The target is a bacterial protein containing a DUF5348 domain, and the binder is a nanobody.

Target sequence: MQPLLQPLRIPAGWLVQYNNGLYEIDPNPELVPEADGWWIFKEDMLTLWHERHNRLLDVGWYPEGNLEEGHYGLVMYEGDFTGELLYEFKTRDRTVLVAEIERLLWEVSCT

Starting nanobody: QVQLQESGGGLVQAGESLRLSCAASGGTISTYTMGWFRQAPGKEREFVASISRLSDYPYAMDFVKGRFTISRDNSKNTLYLQMNSLKPEDTAVYYCAARRGPRRLMDPDEVNYWGQGTQVTVSS

Modelled complex:
Amino acid sequence: MQPLLQPLRIPAGWLVQYNNGLYEIDPNPELVPEADGWWIFKEDMLTLWHERHNRLLDVGWYPEGNLEEGHYGLVMYEGDFTGELLYEFKTRDRTVLVAEIERLLWEVSCT
Amino acid sequence: QVQLQESGGGLVQAGESLRLSCAASGGTISTYTMGWFRQAPGKEREFVASISRLSDYPYAMDFVKGRFTISRDNSKNTLYLQMNSLKPEDTAVYYCAARRGPRRLMDPDEVNYWGQGTQVTVSS
Repeated sequence: MQPLLQPLRIPAGWLVQYNNGLYEIDPNPELVPEADGWWIFKEDMLTLWHERHNRLLDVGWYPEGNLEEGHYGLVMYEGDFTGELLYEFKTRDRTVLVAEIERLLWEVSCT
Repeated sequence: QVQLQESGGGLVQAGESLRLSCAASGGTISTYTMGWFRQAPGKEREFVASISRLSDYPYAMDFVKGRFTISRDNSKNTLYLQMNSLKPEDTAVYYCAARRGPRRLMDPDEVNYWGQGTQVTVSS
């Protein structure tokens, strides 16, 4: 059964550049079959871009497929990955991740 | 622009070990995903090992797994490749590589900055 996408409150100004899935499922190795970790918990989950402020926000799981030792990675760049790294955050907690994503998105939109 | 300079190559006998170093200048290695590639005579440059920017997680090819260990020391701005149990087929020029962004490095086409290379020769 495919998990549902994580609902996010995305303010105006942000565009979805890439969505390979940030799912509403916790990284619990006892609940996620080993064969599914690689496609649920991957490096390229979600990428958002704010055109006006030229900000890239990228979300992934590192290392890909490793639920036991991995973590969500949340980064923000000026422009794209060749630009300045503006922010970096790591957590294993999906609720903390979602709160931090929404906080950053709002902060950029209100600037 | 980061500049990468490899050292530690040389001639060794099969079964011996070498430690390669890659000193970085003009940039901080902790802001890149770093890796090692190699090129044997007459062959394409191939991936050996890399270390993720976000987790220090090593990726390595199966043929070197258990024998080669990639690591980095951010305080010295230096990347390392510990090569144990060397075999003649490990003979190649070894290149340090850096990729911008958080994602893993496994393909030469993903590299933004290359080192100059250091020769490793393993005699039987």

The site spans strands and loops. The target's strands contribute the aromatic Y62 and Y77, along with D58, H71, G73, V75, E88 and K90. Its loops add the acidic E43, D44, E64 and E69, as well as P63, F81, T82 and L85. The starting nanobody meets this surface with CDR2 and CDR3. Numbering runs sequentially along each chain and follows no antibody scheme.

All structures and outcomes here come from computed predictions of the interface, with no affinity measured. Each mutant is built on and compared with the current lead, the best design up to that point.

## Mutant 1: R103L

Binder R103, in CDR3, packs against target D44 and forms a salt bridge with target D58. Replacing it with leucine brings a large predicted loss. The mutant cannot be placed reliably on the target, probably because a hydrocarbon side chain offers the nearby carboxylates no partner.

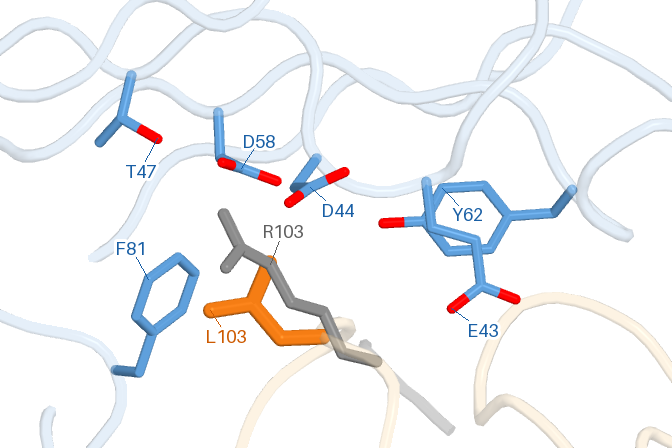
R103L beside target D44, D58 and Y62, with the old side chain in gray, the new one in orange and target residues in blue. In every panel, a dashed line is a polar contact in that particular model; the text counts only contacts that most of the models share.

## Mutant 2: R99E

This mutation reverses the charge of binder R99, a CDR3 residue with no lasting target contact. Predicted affinity holds steady, and the mutation is not kept. E99 also stays clear of the target, which likely explains the tolerance. Neighboring contacts shift, with binder P102 trading target Y62 for Y77, to no net effect.

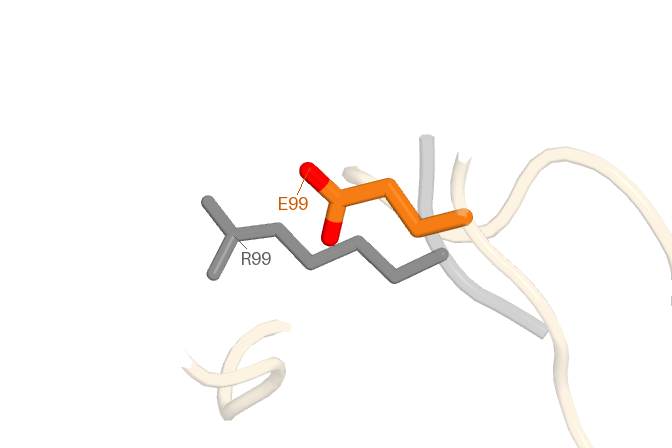
R99E, with no target residue near enough to be drawn.

## Mutant 3: P102K

Binder P102 rests against the rings of target Y62 and F81. With lysine here, the nanobody is predicted to bind far worse. No dependable pose emerges. Proline is compact and restricts the backbone, so a long, charged replacement may disturb both the packing and the shape of CDR3.

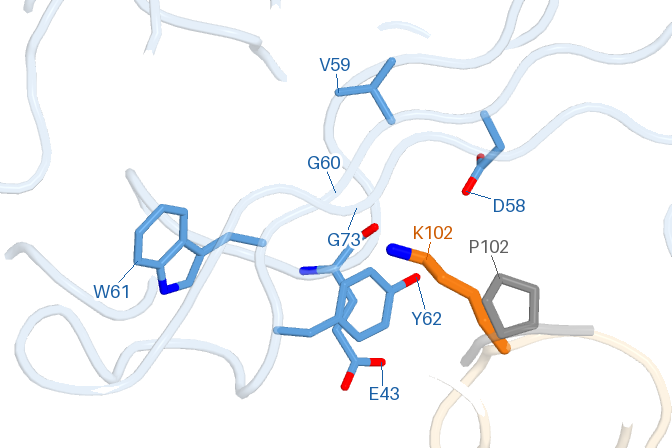
P102K laid onto the earlier design's pose, near target E43, D58 and Y62.

## Mutant 4: R103F

Phenylalanine replaces binder R103, the partner of target D44 and D58. Predicted affinity falls sharply, and the model settles on no clear binding mode. Although target Y62 and F81 are close, an aromatic ring apparently serves no better than leucine, which points to the missing positive charge.

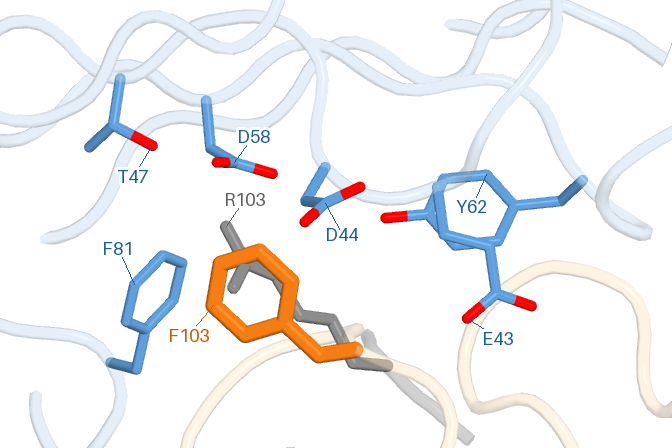
R103F among target D44, D58, Y62 and F81.

## Mutant 5: P102L

Binder P102, which lies against target Y62 and F81, becomes leucine. The mutant is expected to be a much weaker binder, and its placement is uncertain. Since a nonpolar substitute fares as poorly as lysine, proline's small size or backbone constraint probably matters more than hydrophobicity alone.

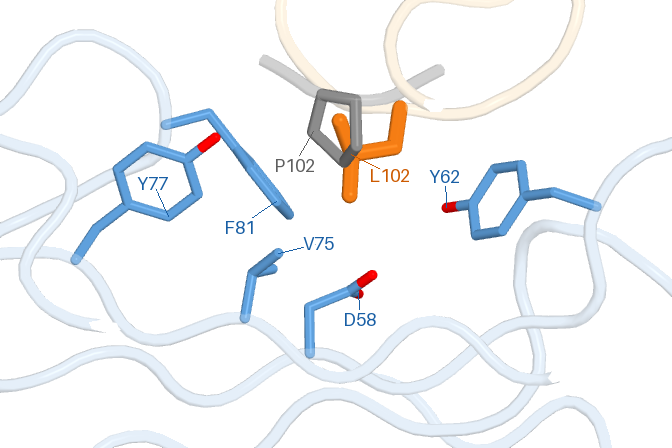
P102L near target Y62, V75, Y77 and F81.

## Mutant 6: R100Y and R104K

Both mutations are in CDR3. Binder R100 packs against target T82 and hydrogen-bonds to its backbone. Binder R104 lies against target E43, hydrogen-bonds to it through the backbone, and forms a salt bridge with target E64.

The pair yields a predicted gain and becomes the current lead. Y100 gives up the hydrogen bond but packs against target F81 as well as T82, while K104 preserves the arginine's contacts. The added aromatic packing is a plausible cause, but neither mutation is tested alone.

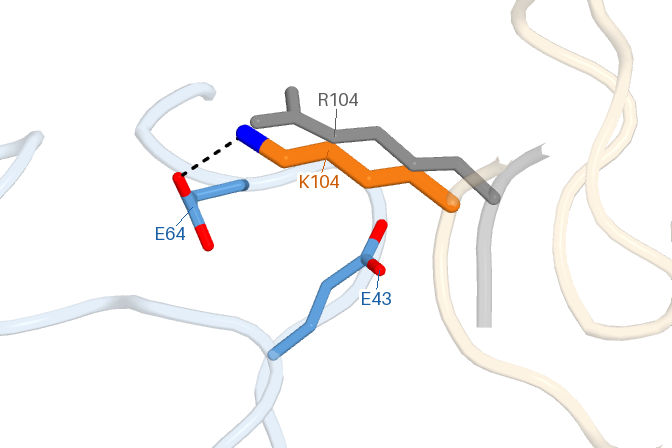
R104K beside target E43 and E64.

## Mutant 7: L54D and Y100H

In the current lead, CDR2 residue L54 packs against target Y62, V75 and E88, with a backbone hydrogen bond to target H71. Binder Y100 touches target F81 and T82. With aspartate and histidine in their places, predicted affinity is about the same, so the lead stands.

D54 retains target Y62 and hydrogen-bonds to H71 and, through the backbone, K90, but loses V75 and sits near the like-charged E88. H100 keeps the tyrosine's packing and adds a hydrogen bond to the backbone of target F81. Binder Y59 loses its hydrogen bonds to target E43 and E64. These changes may offset one another.

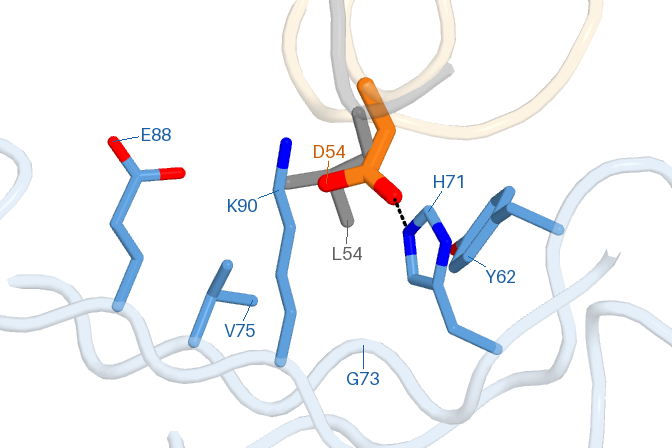
L54D among target Y62, H71, V75, E88 and K90.

## Mutant 8: R53N and Y57F

Within CDR2, R53 forms a salt bridge with target E88, and Y57 packs against target P63 and E69. Mutating both makes no real predicted difference, and neither change is retained. N53 only grazes target Y77, E88 and K90, while F57 packs as the tyrosine does. Unless the effects cancel, neither the salt bridge nor the hydroxyl seems to contribute much.

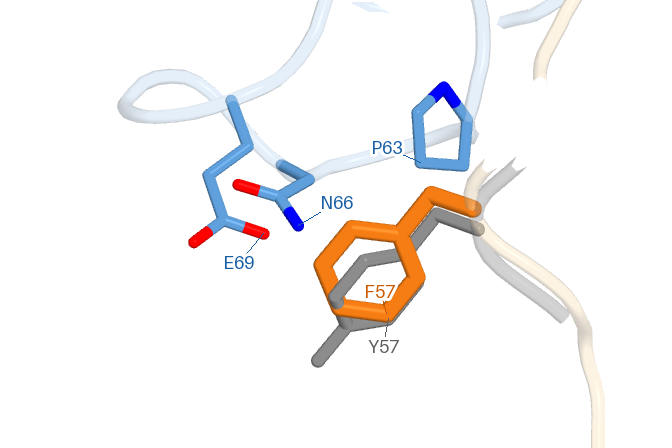
Y57F next to target P63, N66 and E69.

## Mutant 9: R53K

Lysine takes the place of binder R53, the salt-bridge partner of target E88. The mutant is predicted to bind about as well as the current lead, which stays. K53 makes the same bridge, and binder L54 picks up target G73. The two basic side chains appear interchangeable here.

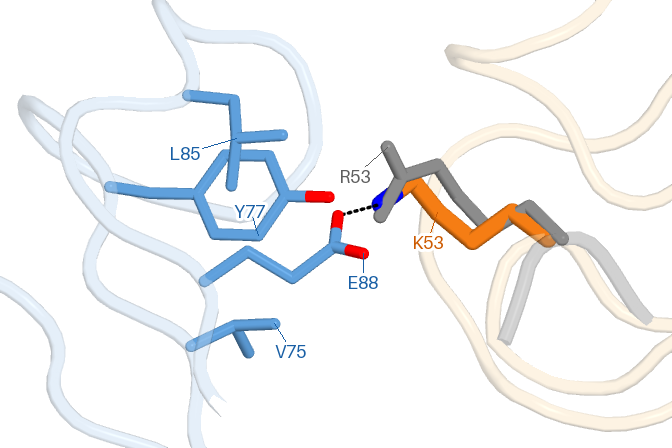
R53K near target V75, Y77, L85 and E88.

## Mutant 10: Y100R and R103I

Binder Y100, packed against target F81 and T82, reverts to arginine. Isoleucine replaces binder R103, which in the current lead touches target D44, hydrogen-bonds to T47 and pairs with D58. A large predicted loss follows, with no trustworthy pose. The earlier uncharged substitutions make position 103 the likelier cause, though the reversion may contribute.

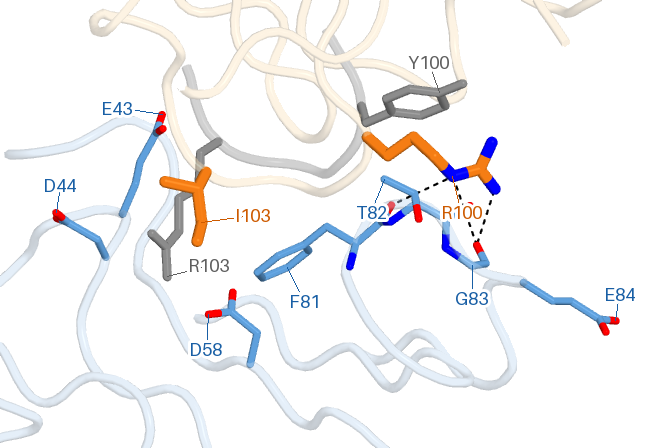
R103I and Y100R with target D44, D58, F81 and T82.

## Mutant 11: R103K

Binder R103, in contact with target D44, T47 and D58, now becomes lysine. Predicted affinity rises, and this mutant takes over as the current lead.

K103 forms salt bridges with both target D44 and D58, hydrogen-bonds to Y62 and the backbone of E43, and packs against F81. Elsewhere, binder S55 gains target P63 and binder Y100 loses target F81. Lysine keeps the charge that leucine, phenylalanine and isoleucine lack, and its compact ammonium group probably fits among these oxygen atoms better than arginine's broad guanidinium.

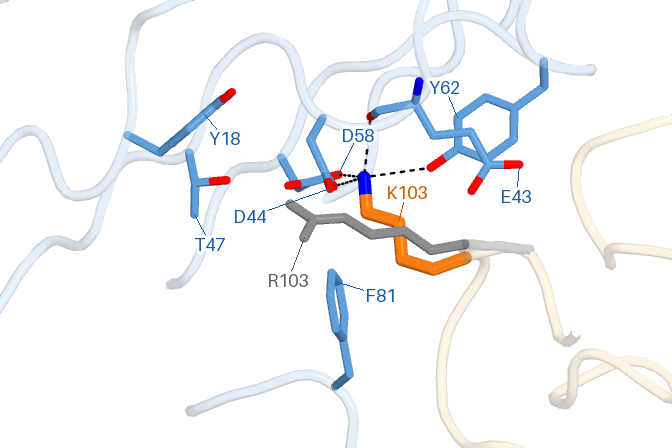
R103K surrounded by target E43, D44, D58, Y62 and F81.

## Mutant 12: L54R

Arginine replaces binder L54, which packs against target Y62, V75 and E88 and makes a backbone hydrogen bond to H71. The result is predicted to bind much worse, and no convincing complex is found. Aspartate was tolerated here alongside Y100H, so polarity alone is an unlikely explanation. Arginine may be too long for the space, or be repelled by target K90.

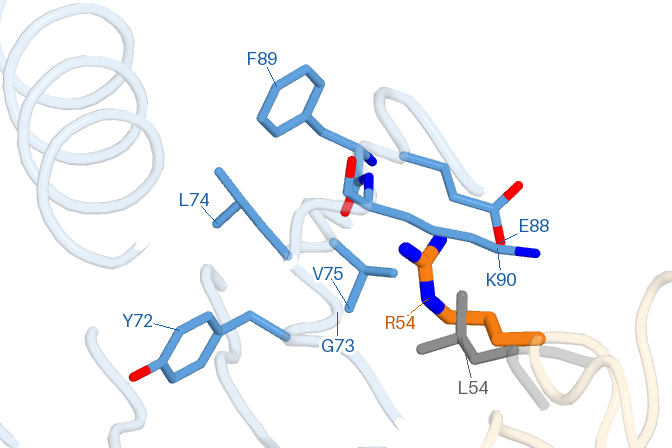
L54R laid onto the earlier design's pose, near target G73, V75, E88 and K90.

## Mutant 13: Y100R and K104W

Binder Y100, now touching target T82, returns to arginine, and tryptophan replaces binder K104, the partner of target E43 and E64. Predicted affinity falls steeply, leaving the pose unresolved. A bulky, neutral ring cannot make the salt bridge that both arginine and lysine provide at 104. That is a reasonable suspect, but its effect cannot be separated from the reversion.

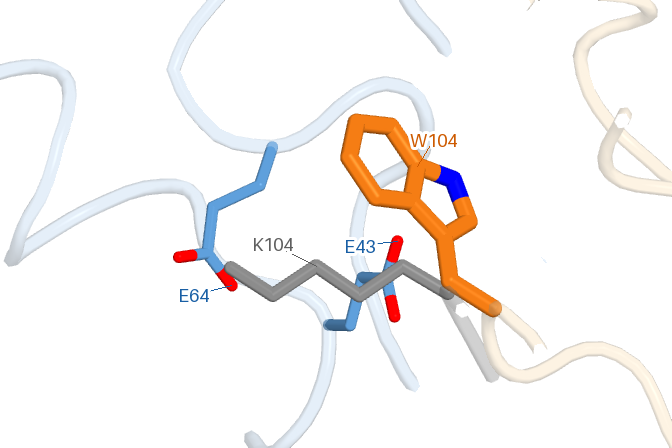
K104W beside target E43 and E64.

## Mutant 14: R53W

Binder R53, paired with target E88, becomes tryptophan. This mutant is expected to be a stronger binder and is carried forward as the current lead.

W53 packs against target V75, L85 and E88. Binder L54 also gains target K90, and binder Y100 regains target F81. Arginine, lysine and asparagine (the last with Y57F) all perform similarly here, suggesting that covering the nonpolar patch is worth more than pairing with the nearby acid.

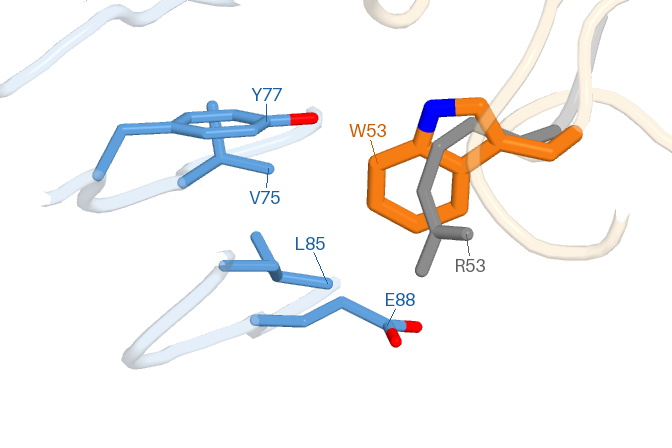
R53W with target V75, Y77, L85 and E88.

## Mutant 15: S55R

The small CDR2 residue S55 sits against target P63. Changing it to arginine produces a large predicted loss. R55 nevertheless forms a salt bridge with target E43 and packs against Y62 and P63, so the contacts do not explain the result. Crowding is possible, since binder Y59, K103 and K104 already engage target E43.

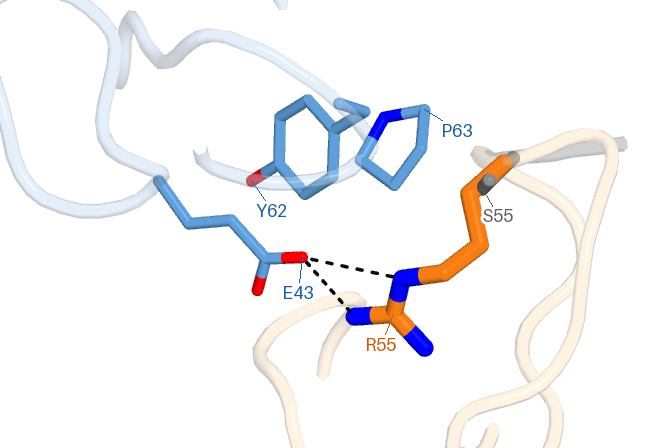
R55 of the S55R mutant near target E43, Y62 and P63.

## Mutant 16: G101M

Binder G101, in CDR3, only brushes target Y77 and F81. With methionine in its place, the nanobody is predicted to bind far worse. M101 packs against target F81, but binder P102 loses target Y62 and binder K103 loses F81. The added side chain may displace its neighbors or disfavor a backbone shape that glycine allows.

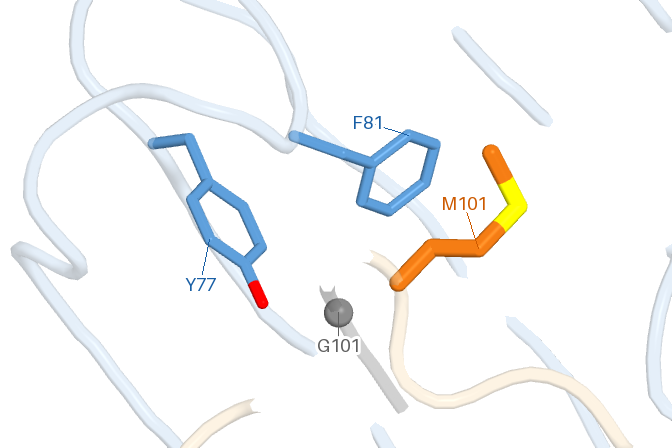
G101M beside target Y77 and F81.

## What this target wants

The best design overall is mutant 14, which carries R53W, R100Y, R103K and R104K. It has a confidently modelled interface and is predicted to bind far better than the starting nanobody.

Final nanobody: QVQLQESGGGLVQAGESLRLSCAASGGTISTYTMGWFRQAPGKEREFVASISWLSDYPYAMDFVKGRFTISRDNSKNTLYLQMNSLKPEDTAVYYCAARYGPKKLMDPDEVNYWGQGTQVTVSS

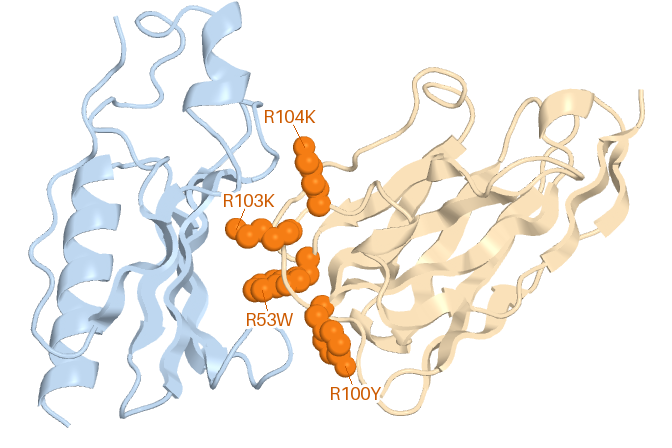
The final complex, with the target in pale blue, the binder in pale orange and side chains that differ from the start as orange spheres.

In CDR3, the predictions favor positive charge facing the target's acidic cluster. Binder position 103 does best with lysine, between target D44 and D58, and a basic residue at 104 pairs with target E64. Next to them, binder G101 and P102 are best preserved, with the proline against target Y62 and F81. Tyrosine at binder 100 suits target F81 and T82, although its separate contribution is unknown.

In CDR2, the predictions favor a large aromatic at binder 53, covering target V75 and L85, a modestly sized residue such as leucine at 54, and the small serine at 55. Binder Y57 and Y59 complete this part of the interface around target P63, with T31 of CDR1 touching target L85.

The changes to avoid are hydrophobic replacements at binder 103 and probably 104, larger side chains at 101 and 102, and arginine at 54 or 55. Acidic as the site is, the predictions reward positive charge only where it fits, and an extra salt bridge is no guarantee of a predicted gain.